The target is a bacterial PadR family transcriptional regulator: MSTARTSPEDHLPLTPAVFAILLALADGEKHGYAIMQEAREHVSMGPGTLYGTLDRLLTAGLVVETGLSEDERRRYYRVTPLGRRVLTAETARLQRAVAMAQDKGIRPIEVKA

The starting design is a 75-residue minibinder: MTPQERENARQARQTAEDHAEIARLLAEAAASGDEGELRRKKDFFLGFLEKFLTMDFLSEELMRRIRALRREVLQ

The target site offers ring and nonpolar surfaces at Tyr33, Met36, Pro47, Leu50, Tyr51, Leu54 and Tyr77, along with positive charges at Arg40 and the Arg73 to Arg75 loop. All structures and outcomes here are computed predictions, not laboratory measurements.

## Candidate 1: Helices 1 and 2

The starting design has no reliable placement on the target. What do Asn8Glu, Gln11Leu and Asp18Glu in its helix 1 do alongside Phe44His in helix 2?

Result: The calculation disfavors them. Placement stays uncertain, so contacts cannot explain why.

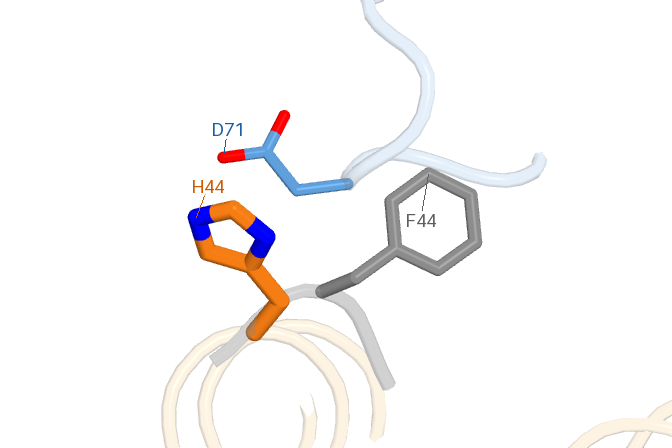
Phe44His near target Asp71, with the old binder overlaid on the new pose (old side chain gray, new orange, target residues blue). Only one of the repeated predictions is pictured each time, with dashes for its possible hydrogen bonds; a bond that most other predictions lack is treated as absent in the text.

## Candidate 2: Positions 11, 40, 41 and 51

Working from the same unplaced design, what about Gln11Phe in helix 1 with Arg40His, Lys41Glu and Lys51Arg in helix 2?

Result: The predicted effect is negative, again with no trustworthy contacts to interpret.

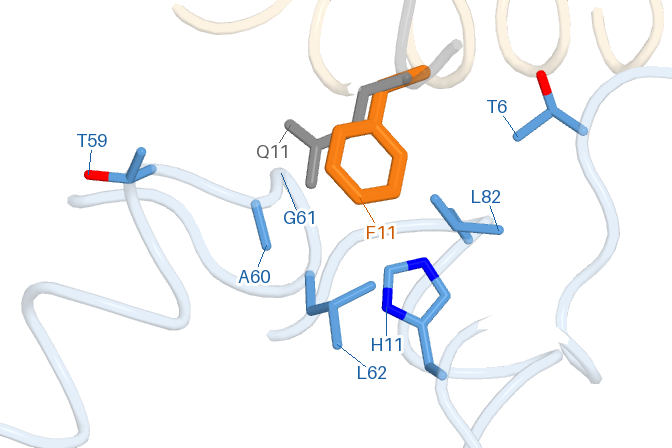
Gln11Phe near target His11, Thr59 and Leu62, with the old binder overlaid on the new pose.

## Candidate 3: The loop

Binder Met55 sits in a loop, with no established partner. How does Met55Phe fare?

Result: It is predicted to be advantageous and becomes the current lead. Phe55 grazes target Tyr33, so contact between rings may help, though so light a touch explains little.

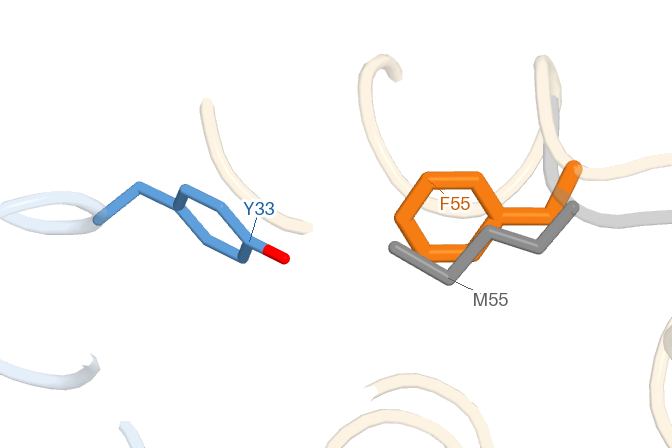
Met55Phe beside target Tyr33.

## Candidate 4: Acid to amide

In helix 1, binder Glu7 rests against target Arg40. Does removing its charge with Glu7Gln matter?

Result: The swap is predicted to be harmless, but is not kept. Gln7 still meets Arg40, and binder Asn8 gains a hydrogen bond to target Gln37. The charge seems dispensable.

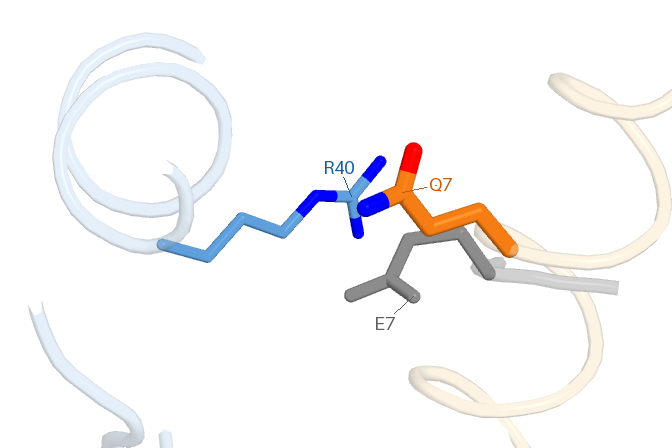
Glu7Gln beside target Arg40.

## Candidate 5: Across three helices

Binder Asp18 grazes target Gly46. In helix 2, Arg39 forms a salt bridge with target Glu72 but lies near target Arg75, while binder Asp43 pairs with that arginine and touches target Arg73. Met63 in helix 3 has no steady partner. What follows from Asp18Ala, Arg39Tyr, Asp43Tyr and Met63Gln?

Result: The modelled interaction gets much stronger, making this the current lead. Tyr43 lies against target Arg75 and hydrogen bonds to it, while Tyr39 and Gln63 make no lasting contact.

The binder also shifts. Its Ala18, Glu21 and Ile22 gather on target Pro47, and Glu21 hydrogen bonds to the backbone of target Gly48. Binder Glu7 and Gln11 leave target Arg40, and Gln11 also leaves target Met36. The new packing and relief of repulsion near Arg75 may both help, but no single swap can be credited.

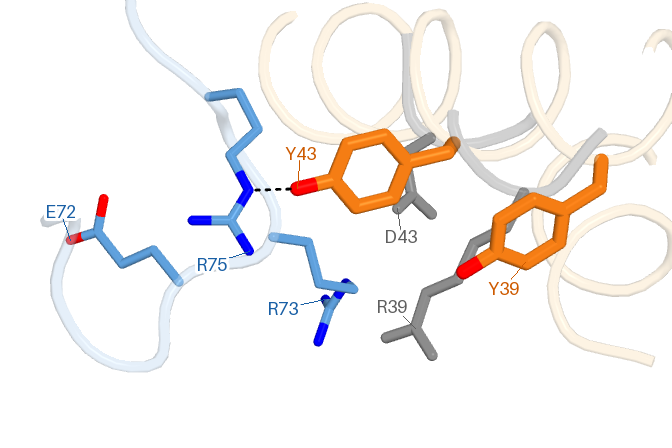
Asp43Tyr and Arg39Tyr with target Glu72, Arg73 and Arg75.

## Candidate 6: Lysine to threonine

Binder Lys51, in helix 2, lies against target Tyr33. What does Lys51Thr do?

Result: It is predicted to be very damaging, and the binder loses its reliable placement. Threonine may be too short to cover the ring, and its branching near the backbone suits helices poorly.

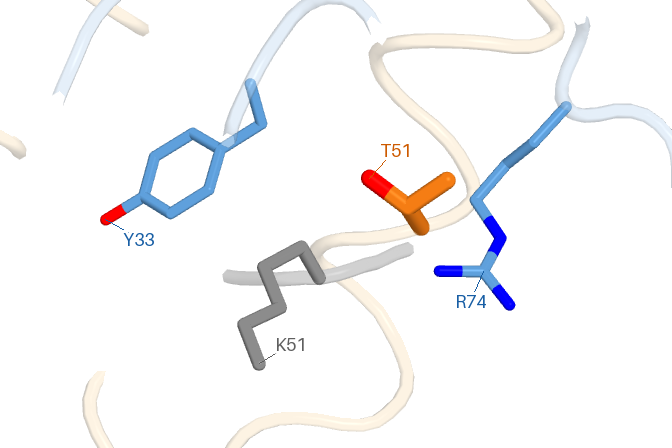
Lys51Thr overlaid on the earlier pose, with target Tyr33 and Arg74.

## Candidate 7: Ring to acid

Binder Phe44 nestles among target Leu50, Tyr51, Leu54 and Tyr77. How is Phe44Asp received?

Result: The calculation strongly disfavors it and finds no dependable pose. A likely cause is the cost of burying a small charged group where a greasy ring fitted.

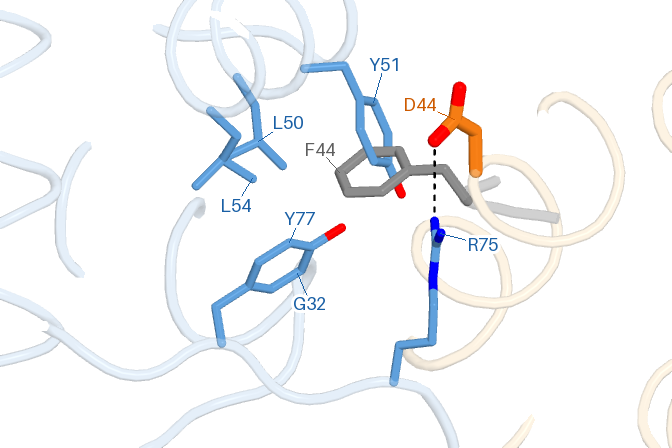
Phe44Asp with target Leu50, Tyr51, Leu54 and Tyr77.

## Candidate 8: Length at position 50

Binder Glu50, in helix 2, forms a salt bridge with target Arg73. What if Glu50Asp shortens it?

Result: The predicted effect is neutral, and the current lead stays. The bridge disappears and binder Arg70 comes near the like-charged Arg73, suggesting that this pairing adds little.

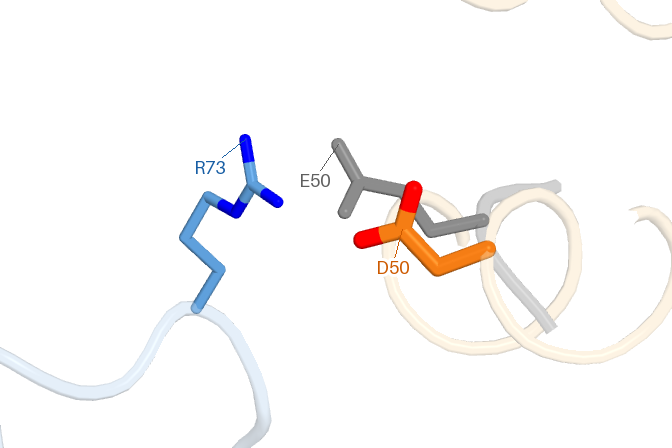
Glu50Asp beside target Arg73.

## Candidate 9: Charge at position 18

Binder Ala18 touches target Pro47. What happens when Ala18Asp restores the original residue?

Result: The swap is predicted to be helpful and joins the current lead. Asp18 keeps the proline contact and adds a salt bridge to target Arg40, which binder Gln14 now touches too. The shifted pose probably gives this aspartate a partner it lacked earlier. A favored group of swaps can thus contain one worth undoing.

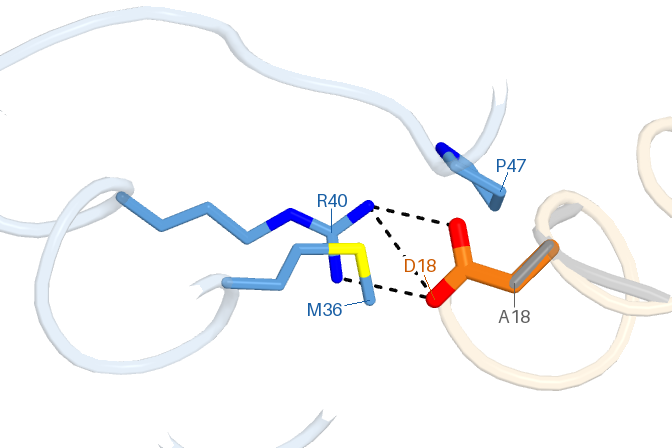
Ala18Asp with target Met36, Arg40 and Pro47.

## Candidate 10: Positions 21, 22, 46 and 55

Binder Glu21 and Ile22 rest on target Pro47, with Glu21 also bonded to the neighboring Gly48 backbone. Binder Leu46 meets target Arg73, and Phe55 meets target Tyr33. How do Glu21Lys, Ile22Thr, Leu46Ile and Phe55Pro fare together?

Result: The modelled interaction gets far weaker, with no secure placement. Lysine cannot accept a hydrogen bond as glutamate does, and proline constrains the loop, but any of these swaps could be responsible.

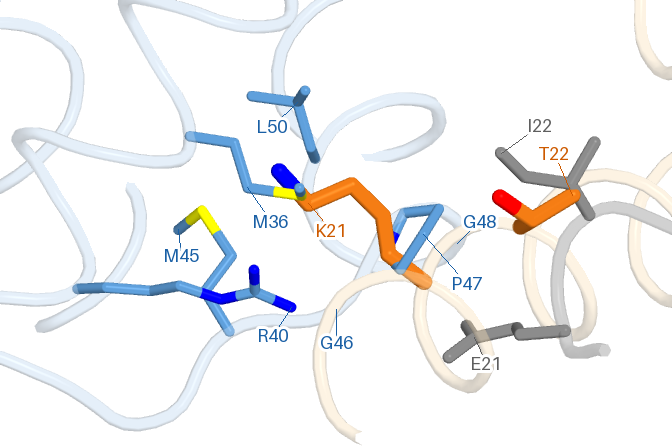
Glu21Lys and Ile22Thr overlaid on the earlier pose, near target Pro47 and Gly48.

## Candidate 11: Length at position 37

In helix 2, binder Glu37 leans on target Tyr51 and hydrogen bonds to it. What does Glu37Asp change?

Result: It is predicted to be tolerated, though not carried forward. Asp37 only brushes Tyr51, so the hydrogen bond appears optional.

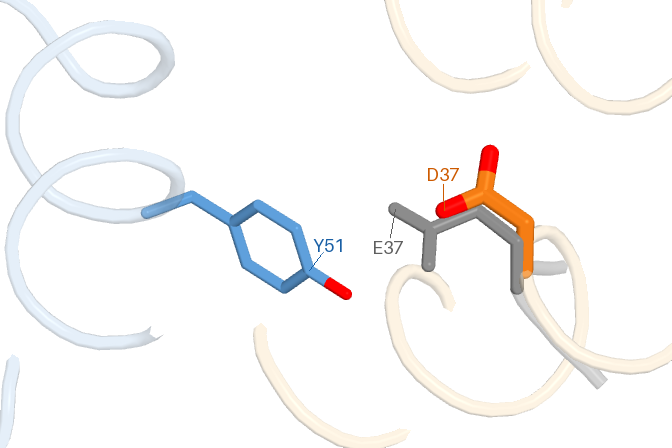
Glu37Asp beside target Tyr51.

## Candidate 12: Lysine to leucine

Binder Lys51 still rests on target Tyr33. What would you expect from Lys51Leu?

Result: The calculation is indifferent, and lysine stays. Leucine keeps the Tyr33 contact. Taken with threonine, this suggests that hydrocarbon reach and helix compatibility matter more than charge.

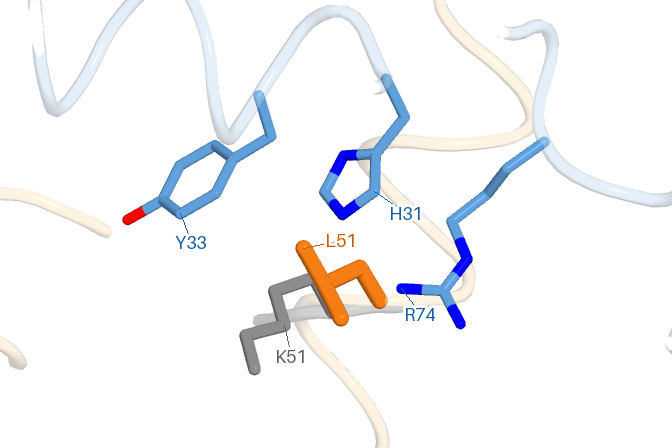
Lys51Leu with target His31, Tyr33 and Arg74.

## Candidate 13: The rings of helix 2

Binder Tyr43 meets target Arg75, and Phe44 touches target Gly32, Leu50, Tyr51, Leu54 and Tyr77. Binder Phe45 spans target Pro47 and Tyr51, while Phe52 meets target Tyr33. What comes of Tyr43His, Phe44Tyr, Phe45Tyr and Phe52Met?

Result: The predicted effect is strongly negative. His43 only skims target Glu72 and Arg75, and Tyr44 loses Gly32 and Tyr77. Tyr45 gains a hydrogen bond to the Pro47 backbone but loses Tyr51, while Met52 retains Tyr33. Added hydroxyls may fit this nonpolar patch poorly, although no swap is isolated.

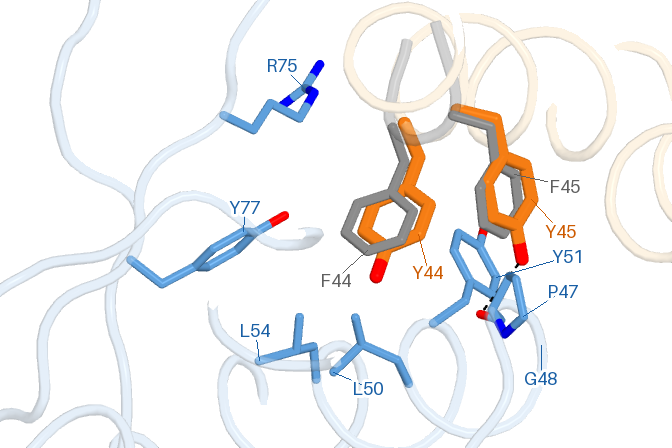
Phe44Tyr and Phe45Tyr with target Pro47, Leu50, Tyr51, Leu54 and Tyr77.

## Candidate 14: Positions 17, 50, 55 and 65

Binder Glu17 in helix 1 and Arg65 in helix 3 lack steady partners. Glu50 pairs with target Arg73, and Phe55 touches target Tyr33. What about Glu17Ile, Glu50Asp, Phe55Tyr and Arg65Lys?

Result: The modelled interaction is about unchanged, so the current lead stands. Tyr55 hydrogen bonds to Tyr33, Asp50 loses the salt bridge, and the other two remain unengaged. Position 55 seems to accept either ring.

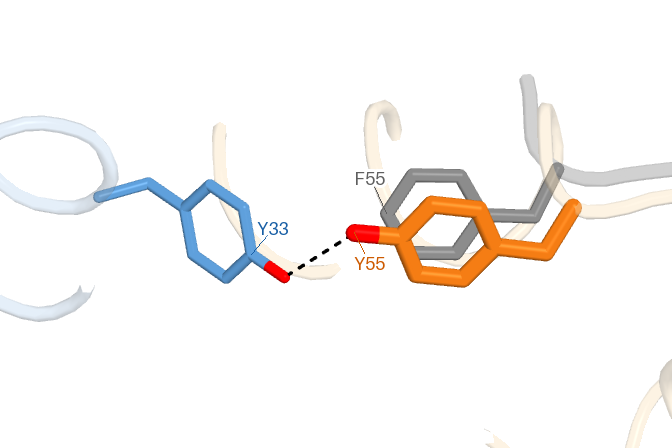
Phe55Tyr beside target Tyr33.

## Candidate 15: Glutamate to leucine

Binder Glu37 still touches and hydrogen bonds to target Tyr51. How does the nonpolar swap Glu37Leu fare?

Result: It is predicted to be very harmful, leaving placement uncertain. Since aspartate was tolerated without the hydrogen bond, polarity or negative charge may be what counts.

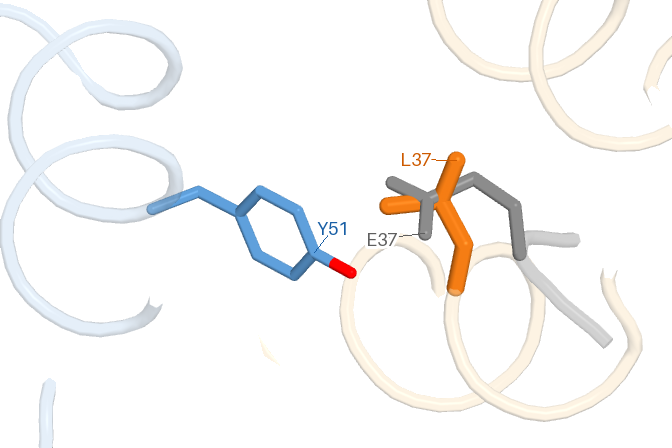
Glu37Leu overlaid on the earlier pose, beside target Tyr51.

## Candidate 16: Positions 21, 44, 45 and 50

Binder Glu21 engages target Pro47 and Gly48, binder Phe44 and Phe45 cover the patch around target Tyr51, and Glu50 pairs with target Arg73. What do Glu21Arg, Phe44Asp, Phe45Tyr and Glu50Ala do?

Result: They are heavily disfavored by the calculation, and no credible pose emerges. Phe44Asp did this alone and could suffice here, so little is learned about the others.

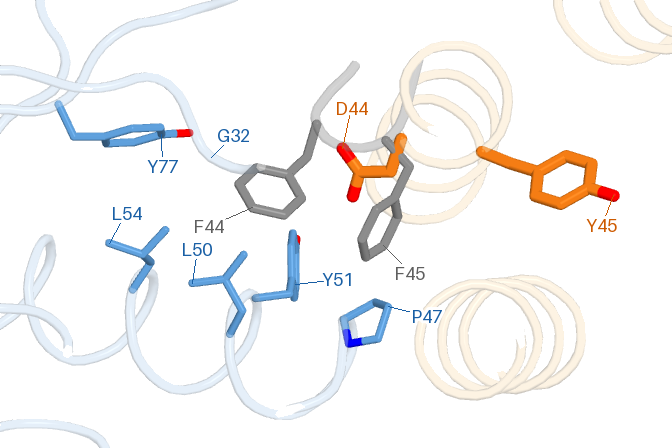
Phe44Asp and Phe45Tyr overlaid on the earlier pose, with target Pro47, Leu50, Tyr51, Leu54 and Tyr77.

## Candidate 17: Tyrosine to alanine

Binder Tyr43 lies along target Arg75 and hydrogen bonds to it. What happens when Tyr43Ala removes the ring?

Result: The swap is predicted to be tolerated, but is not adopted. Ala43 merely grazes target Arg73 and Arg75, suggesting that the tyrosine's contacts contribute little.

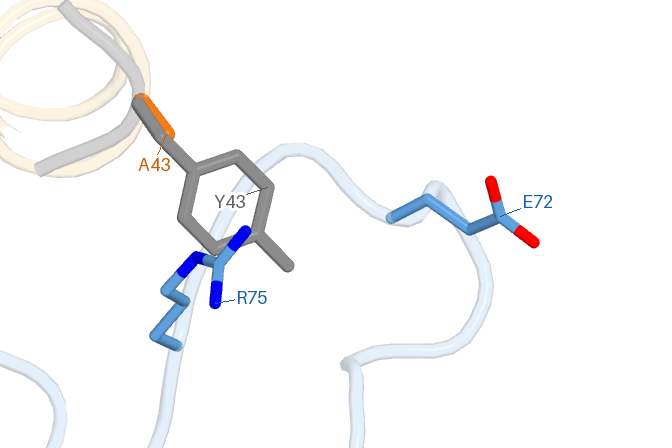
Tyr43Ala with target Glu72 and Arg75.

## The final design

The best design is candidate 9: MTPQERENARQARQTAEDHAEIARLLAEAAASGDEGELYRKKYFFLGFLEKFLTFDFLSEELQRRIRALRREVLQ

It carries Arg39Tyr, Asp43Tyr, Met55Phe and Met63Gln. The calculation greatly favors it over the start and places it confidently.

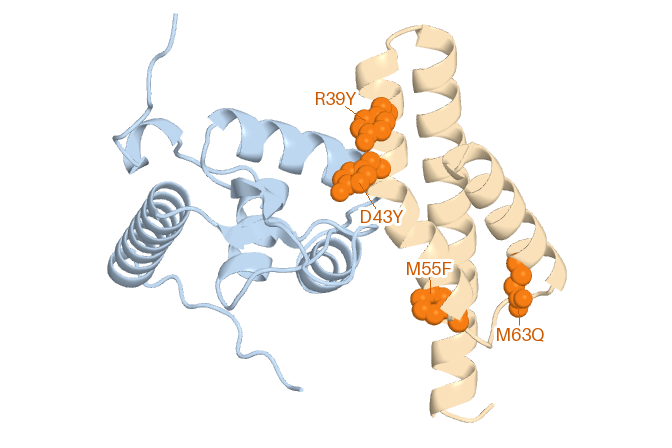
The final complex, with the target pale blue, the binder pale orange and side chains that differ from the start as orange spheres.

The predictions favor a nonpolar, aromatic center on the binder. Phe44 fills the patch around target Leu50, Tyr51, Leu54 and Tyr77, flanked by binder Phe45 and the untested Phe48. Target Tyr33 is covered by binder Phe48 and Phe52, a ring at 55, and lysine or leucine at 51.

Around this center, they favor binder Asp18 facing target Arg40 and an acid at 37 near target Tyr51, with binder Glu21, Ile22 and Leu25 against target Pro47. Contacts from binder positions 43 and 50 to the target's arginine loop appear optional. The predictions argue against aspartate at 44, leucine at 37 and threonine at 51 and, less specifically, against combined swaps that make the central rings more polar or reverse the charge at 21.